Side chains at the interface between a nanobody and ThiS

A protein surface that mixes greasy side chains with charges and exposed backbone poses a chemical problem. Covering the greasy parts is favorable, but every polar group that loses its water needs a new partner. The bacterial sulfur carrier protein ThiS presents such a surface, and the binder considered here is a nanobody, a single antibody domain with three binding loops called CDR1, CDR2 and CDR3. All structures and binding effects are computed predictions, with no experimental measurement behind them.

The target sequence is: MNLIVNGQPASFSFESGTVLDLLHAYSLEQKMVVVEIDGSIVPKPDWAATQLENGQRIELVHFVGGG

The starting nanobody is: QWQLVESGGGLVQAGGSLRLSCTASGFTLGIPRKAWYRQTAGNEREWVAFILRTGTTEYAKSVKGRFTISRDNAKNTVYLQMNSLKPEDTAVYYCATARYDEDTGEWISYWGQGTPVTVSS

In silico complex, binder last:
């Protein structure tokens, strides 16, 4: 699957997948993350059910807890 | 190397306003995604607001309608306009960002040193 992640082309081995699958590929599934697809934020309860489509523009924002 | 520097904190009376700045340096491209956090003594850092590459903004419920995040990409700077300040807004304010390092497969987080804000009653 081919996406535009954080403004850069990105390719993944999965041909279909969810937002949660994408987060797993970035090692973010256990972290504080904001996900935006094509200008719309996807809340955490929806990650496992939200399907990805080829060519989507995705913003992944990882906010680390206090350091 | 990426560096973030906050400025604009200070002492202000309740109902007043402050504008915080967060300037990124050491980058050839600007950081499109930035967030503000705040921390009171003895507590964990609390998320305040973020701005995404697309310009989308979100705010913590406690500050929505009073705080506005904005950016100036030419200056690599993100602002936090804080209006109608309350004593409970007293904290050290931090800006932060993160990038994914494709070579290591890890996220690298960047934090400023913080700018203290005190709101007196």

Residues are numbered sequentially along each chain, without an antibody numbering scheme. Each step makes one or more substitutions in the best nanobody so far, the incumbent, and is judged against it.

What does F50Y do in CDR2? It is predicted to improve binding, and the variant becomes the incumbent. The starting design, with Phe50, cannot be placed reliably on ThiS. After the substitution, binder Tyr50 lies against target Val34, Glu36, Ile41 and Phe63 and forms a hydrogen bond to Glu36. Tyrosine probably suits this mixed patch because it keeps a ring for the hydrophobic residues while adding a hydroxyl for the carboxylate.

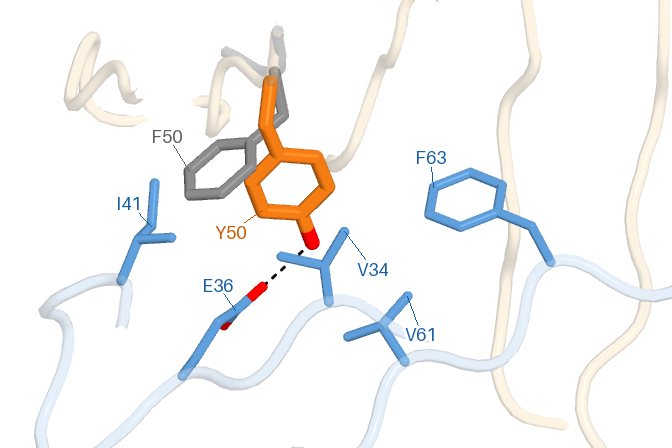
F50Y near target Val34, Glu36, Ile41 and Phe63, with the old binder laid onto the new pose, the old side chain in gray, the new one in orange and target residues in blue. In every panel, a dashed line is a polar contact in that particular model; some don't hold up in repeat predictions, and the text doesn't count them.

How does R33K+A98M fare? It ranks worse, so the incumbent stays. Binder Arg33, in CDR1, forms a salt bridge with target Glu36 and touches Val61, while binder Ala98, in CDR3, sits against target Phe63. The variant has no dependable modelled position. Lysine keeps the charge but lacks arginine's broad hydrogen-bonding tip, and methionine needs more room than alanine, so either could be responsible.

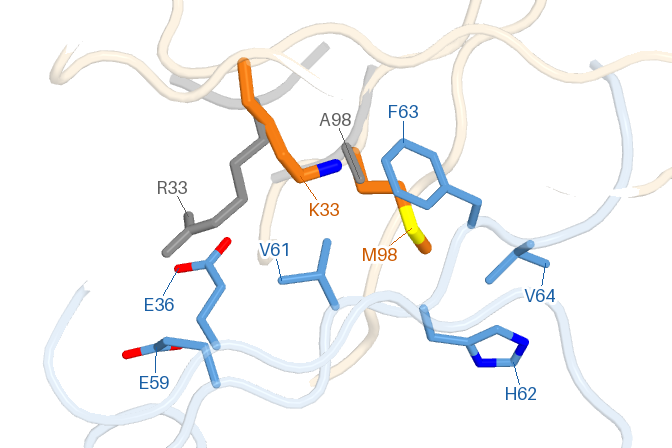
R33K+A98M laid onto the incumbent's pose, near target Glu36, Val61 and Phe63.

What about R33N+E58Y+A98D+S109D? This set is predicted to be harmful. In the incumbent, binder Glu58 rests on target Ile41 and Pro43, and binder Ser109 hydrogen-bonds to the backbone of target His62 and Val64. The variant's placement is uncertain, but it removes the charge behind the Arg33 salt bridge and puts two acids at positions facing target Phe63. Both changes are plausible costs.

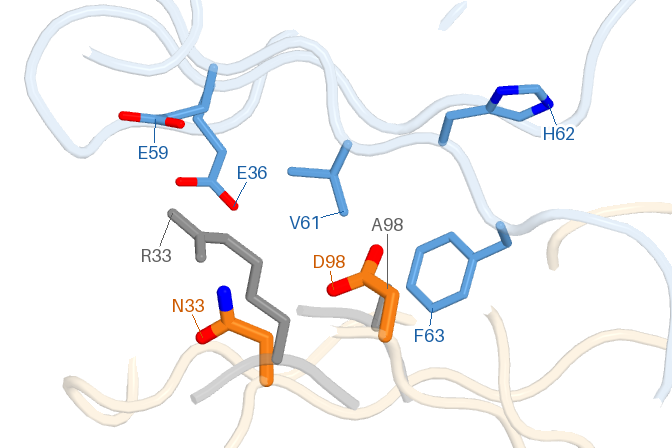
R33N and A98D laid onto the incumbent's pose, near target Glu36, Val61 and Phe63.

What happens with E102K+W107Y in CDR3? The pair is predicted to be beneficial, and both substitutions are carried forward. Binder position 102 makes no lasting contact as either glutamate or lysine. Binder Trp107 lies against target Asn6, Leu60, Val61 and His62, with a hydrogen bond to the Leu60 backbone. Tyr107 gives up that bond and the His62 contact, and hydrogen-bonds to target Glu59 instead.

Nearby, binder Tyr100 gains a hydrogen bond to the backbone of target Asn6, while binder Ser109 loses its bond to target His62 and its packing on Val64. The exchange may be favorable overall, but the charge reversal at 102 could also act at a distance, so neither substitution can take the credit alone.

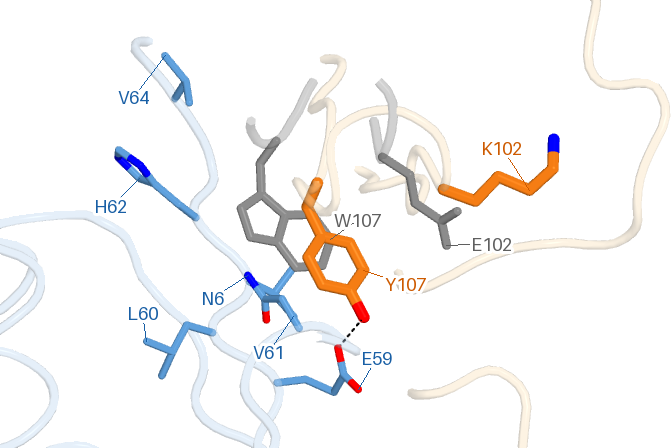
E102K+W107Y, shown with target Asn6, Glu59, Leu60, Val61 and His62.

Where does L52F+E58N rank? It ranks far worse than the incumbent. Binder Leu52 touches target Glu36 and Ile41, and binder Glu58 covers target Ile41 and Pro43. With both replaced, no convincing complex emerges. A rigid ring may crowd position 52, or the shorter asparagine may serve position 58 poorly, and this step cannot separate the two.

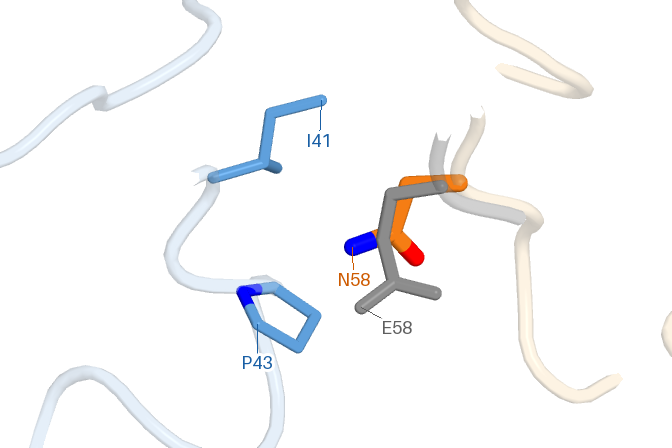
E58N beside target Ile41 and Pro43.

How does the design respond to A98V+Y100F+G105R+Y107T? The combination is predicted to impair binding severely. In the incumbent, Ala98 meets target Phe63, Tyr100 bonds to target Asn6, Gly105 grazes that same residue, and Tyr107 spans target Asn6 and Glu59 through Val61. The variant cannot be positioned with confidence. Threonine is probably too small to replace the ring at 107, though the added bulk at 98 and 105 or the lost hydroxyl at 100 could also matter.

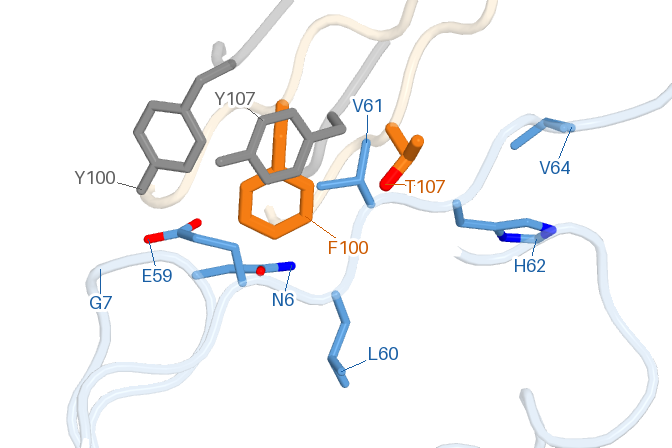
Y107T and Y100F laid onto the incumbent's pose, near target Asn6, Glu59, Leu60 and Val61.

What does T56A do by itself? It is predicted to be deleterious, and threonine stays. Binder Thr56, in CDR2, brushes target Gly39 and Ile41, whereas alanine keeps only a light touch on Ile41. Elsewhere, binder Tyr107 loses its packing against target Glu59. Even a residue at the rim may therefore help set how the nanobody sits.

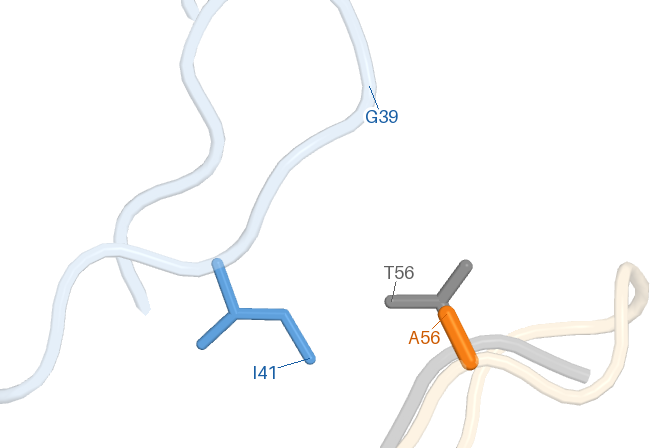
T56A beside target Gly39 and Ile41.

What comes of L52F+E58L+A98L+Y107A? The variant ranks far worse. It alters the two CDR2 residues resting on target Ile41, enlarges the alanine against target Phe63 and removes the ring that reaches target Glu59, Leu60 and Val61. There is no trustworthy pose from which to read new contacts. All four replacements are hydrophobic, which suggests that greasiness cannot stand in for shape here.

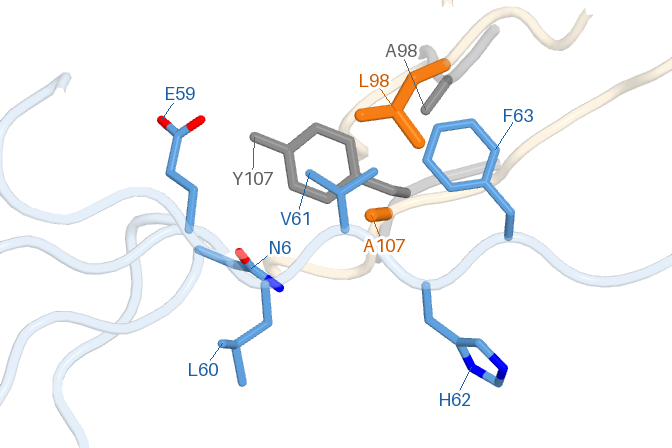
Y107A and A98L, shown with target Asn6, Glu59, Leu60, Val61 and Phe63.

How does R33H+Y50F+E58Y+Y107W compare? It is predicted to be very harmful. Binder Arg33 and Tyr50 both give target Glu36 a polar partner. Histidine is shorter than arginine and mostly uncharged, and phenylalanine has no hydroxyl, so the carboxylate may be left unsatisfied. That remains an inference, since the variant's pose is unresolved and the residues facing target Pro43 and Glu59 change too.

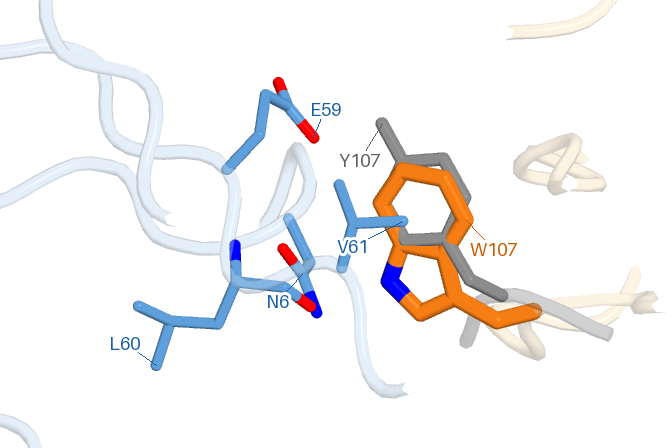
Y107W laid onto the incumbent's pose, near target Asn6, Glu59, Leu60 and Val61.

What is the effect of S109I alone? It is predicted to be strongly deleterious. Binder Ser109 sits against target Phe63 and hydrogen-bonds to the backbone of Val64. With isoleucine there, the nanobody no longer has a well-defined place on ThiS. A branched hydrocarbon cannot make that bond, and its bulk probably keeps CDR3 from approaching the target's main chain.

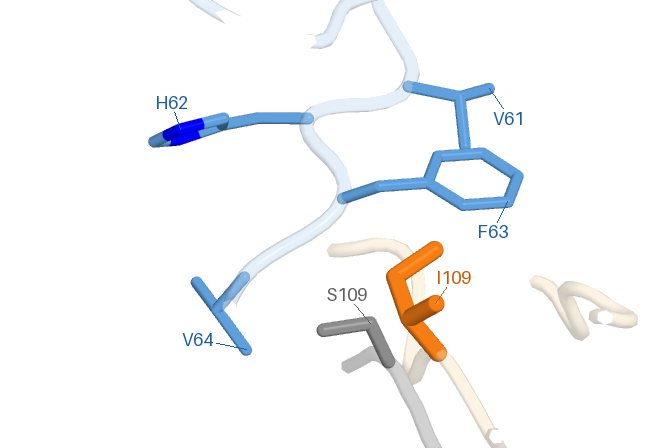
S109I beside target Val61, His62, Phe63 and Val64.

And T54D+A98D+Y100K+S109D? This set ranks far worse. Binder Thr54 has no persistent contact, but Ala98 and Ser109 both touch target Phe63, and binder Tyr100 lies on target Asn6. The variant yields no reliable complex. Burying two carboxylates beside a phenyl ring is likely to be costly, as may be losing the ring at 100.

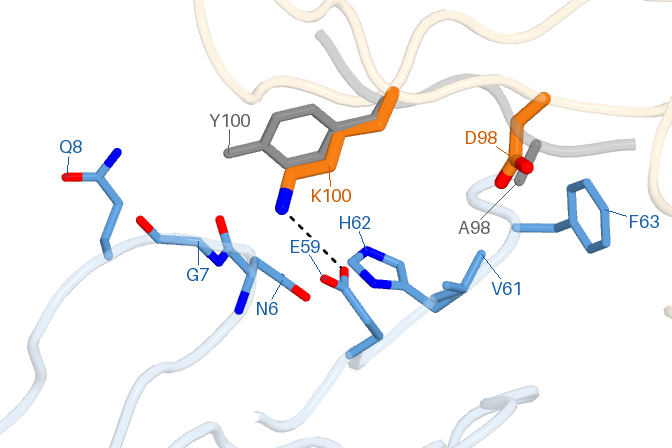
Y100K and A98D, shown with target Asn6, Gln8, Val61 and Phe63.

What does L52N+E58S+Y100F+Y107W do? It is predicted to improve binding greatly, and all four substitutions enter the incumbent. Where binder Leu52 only rested on target Glu36 and Ile41, Asn52 hydrogen-bonds to both target Glu36 and the backbone of Gly39. Binder Ser58 keeps the contact with target Ile41 and lets go of Pro43, while binder Thr56 settles more fully onto Ile41.

In CDR3, Phe100 stays against target Asn6 without tyrosine's hydrogen bond. The restored Trp107 trades target Glu59 for contact with His62 and a bond to the Leu60 backbone, and binder Ser109 regains its bond to target His62 and its packing on Val64. Binder Arg33 loses its packing on target Glu36, though the salt bridge remains, and framework Arg45 leaves target Met32. Better pairing of the target's polar groups is a reasonable explanation, but the gain belongs to the four changes together.

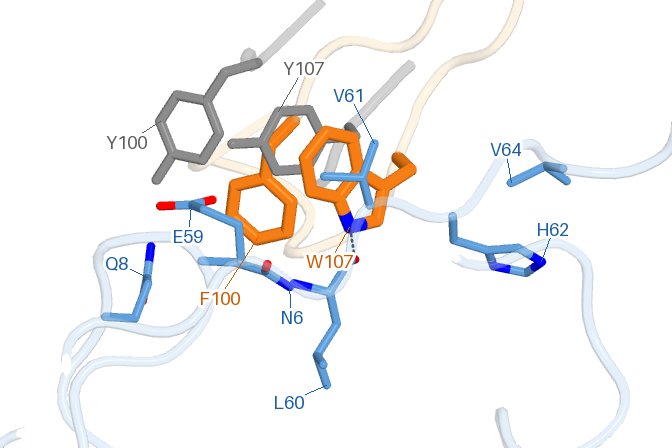
Y107W and Y100F, shown with target Asn6, Glu59, Leu60, Val61 and His62.

What happens when N52Q lengthens the side chain by one carbon? The design ranks far worse. Binder Gln52 keeps the bond to the backbone of target Gly39 and touches Glu36 and Ile41, but it no longer hydrogen-bonds to Glu36. Binder Thr56 also loses its packing on Ile41. The amide group is the same, so its reach seems to be what matters: asparagine holds it where it can serve two partners.

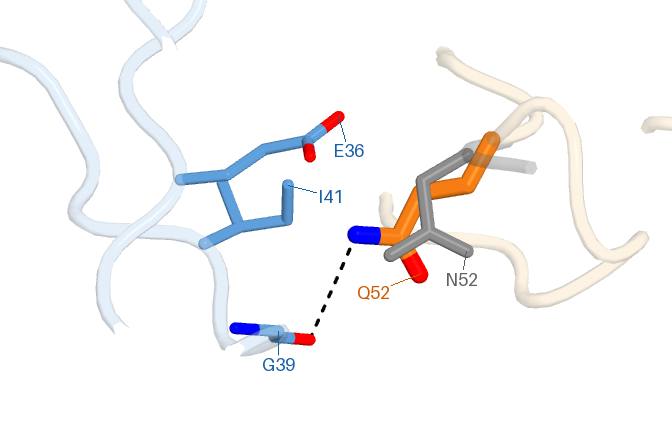
N52Q beside target Glu36, Gly39 and Ile41.

How does N52Y+T57W+F100H+S109M fare? It is predicted to impair binding greatly. It replaces binder Asn52 and Ser109, both small hydrogen-bonding residues, with much larger ones. It also puts tryptophan where binder Thr57 just reaches target Ile41, and a more polar ring at the position facing target Asn6. Crowding and lost hydrogen bonds are likely causes, although the variant's placement is too uncertain to show them.

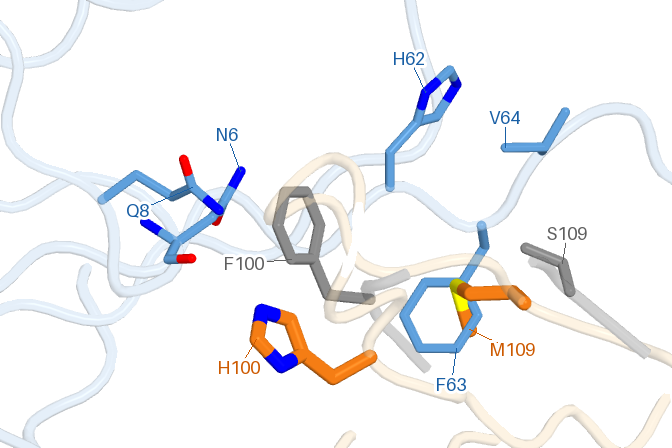
S109M and F100H laid onto the incumbent's pose, near target Asn6, His62, Phe63 and Val64.

What follows from R33D+N52Q? The pair is predicted to be highly deleterious. In this incumbent, binder Arg33 forms salt bridges with target Glu36 and Glu59, so aspartate would be expected to face repulsion from both. N52Q is already very costly alone, but that variant still has a defined pose and this one does not, which suggests that the charge reversal adds damage of its own.

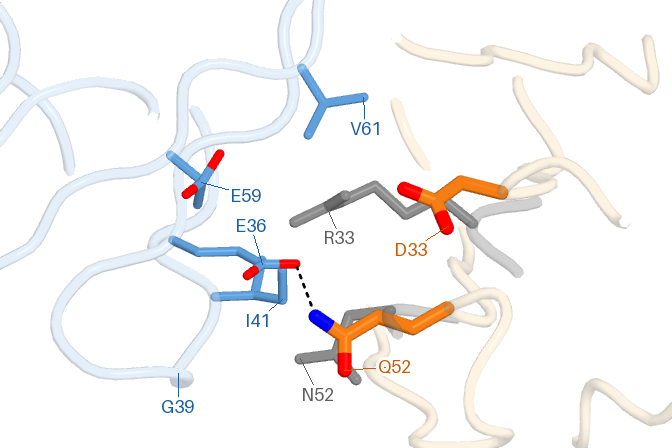
R33D+N52Q laid onto the incumbent's pose, near target Glu36, Gly39, Ile41 and Glu59.

What about N52S? It ranks worse, and asparagine is kept. Binder Ser52 only skims target Glu36 and makes neither of asparagine's hydrogen bonds, presumably because it is too short. The penalty is smaller than for glutamine, perhaps because an undersized residue disturbs its neighbors less than an oversized one.

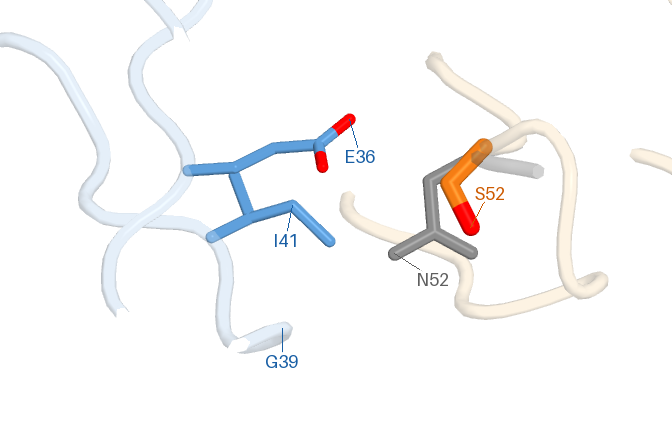
N52S beside target Glu36, Gly39 and Ile41.

How does S58Y affect the design? It is predicted to be very harmful. Binder Tyr58 keeps serine's contact with target Ile41 and adds Pro43, but binder Asn52 loses its bond to the backbone of target Gly39. The large ring may shift CDR2 enough to spoil that geometry, at a cost the extra packing does not repay.

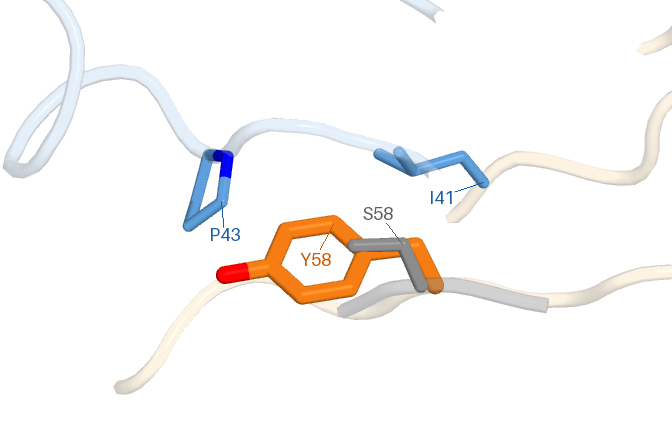
S58Y beside target Ile41 and Pro43.

The best design overall is the incumbent produced by L52N+E58S+Y100F+Y107W. It differs from the start by F50Y+L52N+E58S+Y100F+E102K, with position 107 back at its original tryptophan. It ranks far better than the start, and its interface is predicted with moderate confidence.

Its sequence is: QWQLVESGGGLVQAGGSLRLSCTASGFTLGIPRKAWYRQTAGNEREWVAYINRTGTTSYAKSVKGRFTISRDNAKNTVYLQMNSLKPEDTAVYYCATARFDKDTGEWISYWGQGTPVTVSS

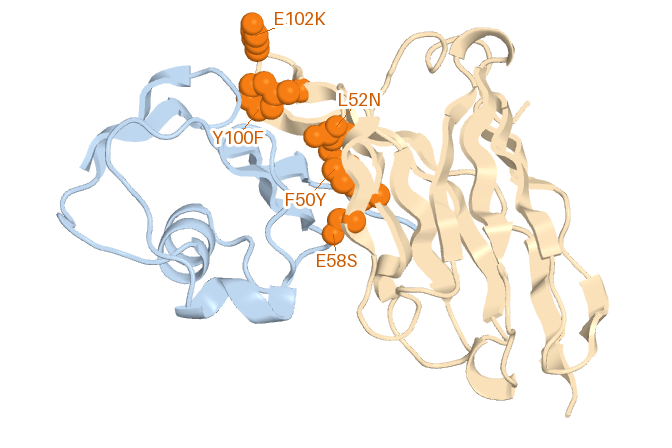
The whole final complex, with ThiS in pale blue, the nanobody in pale orange and the side chains that differ from the start as orange spheres.

The predictions favor a binder that surrounds target Glu36 with polar partners: arginine at 33, which also pairs with target Glu59, tyrosine at 50, and asparagine at 52, which also reaches the backbone of target Gly39. Single substitutions support tyrosine over phenylalanine at 50, and asparagine over glutamine or serine at 52, while the case for Arg33 rests on its contacts and on combined changes. Beside target Ile41, the binder does best with modest side chains, threonine at 56 and serine at 58.

The other focus is target Phe63, which the model surrounds with binder Ala35, Ala96 and Ala98 and the rings of Tyr37, Tyr50 and Trp111. The neighboring target backbone takes hydrogen bonds from binder Trp107, Ser109 and Trp111. Here the predictions favor a small hydroxyl at 109, and the leading designs all keep alanine at 98 and aromatic rings at 100 and 107. They argue against isoleucine at 109, a large ring at 58 and a change of length at 52. With less certainty, since these were changed only alongside other positions, they also argue against replacing Arg33 or putting bulk or negative charge next to target Phe63.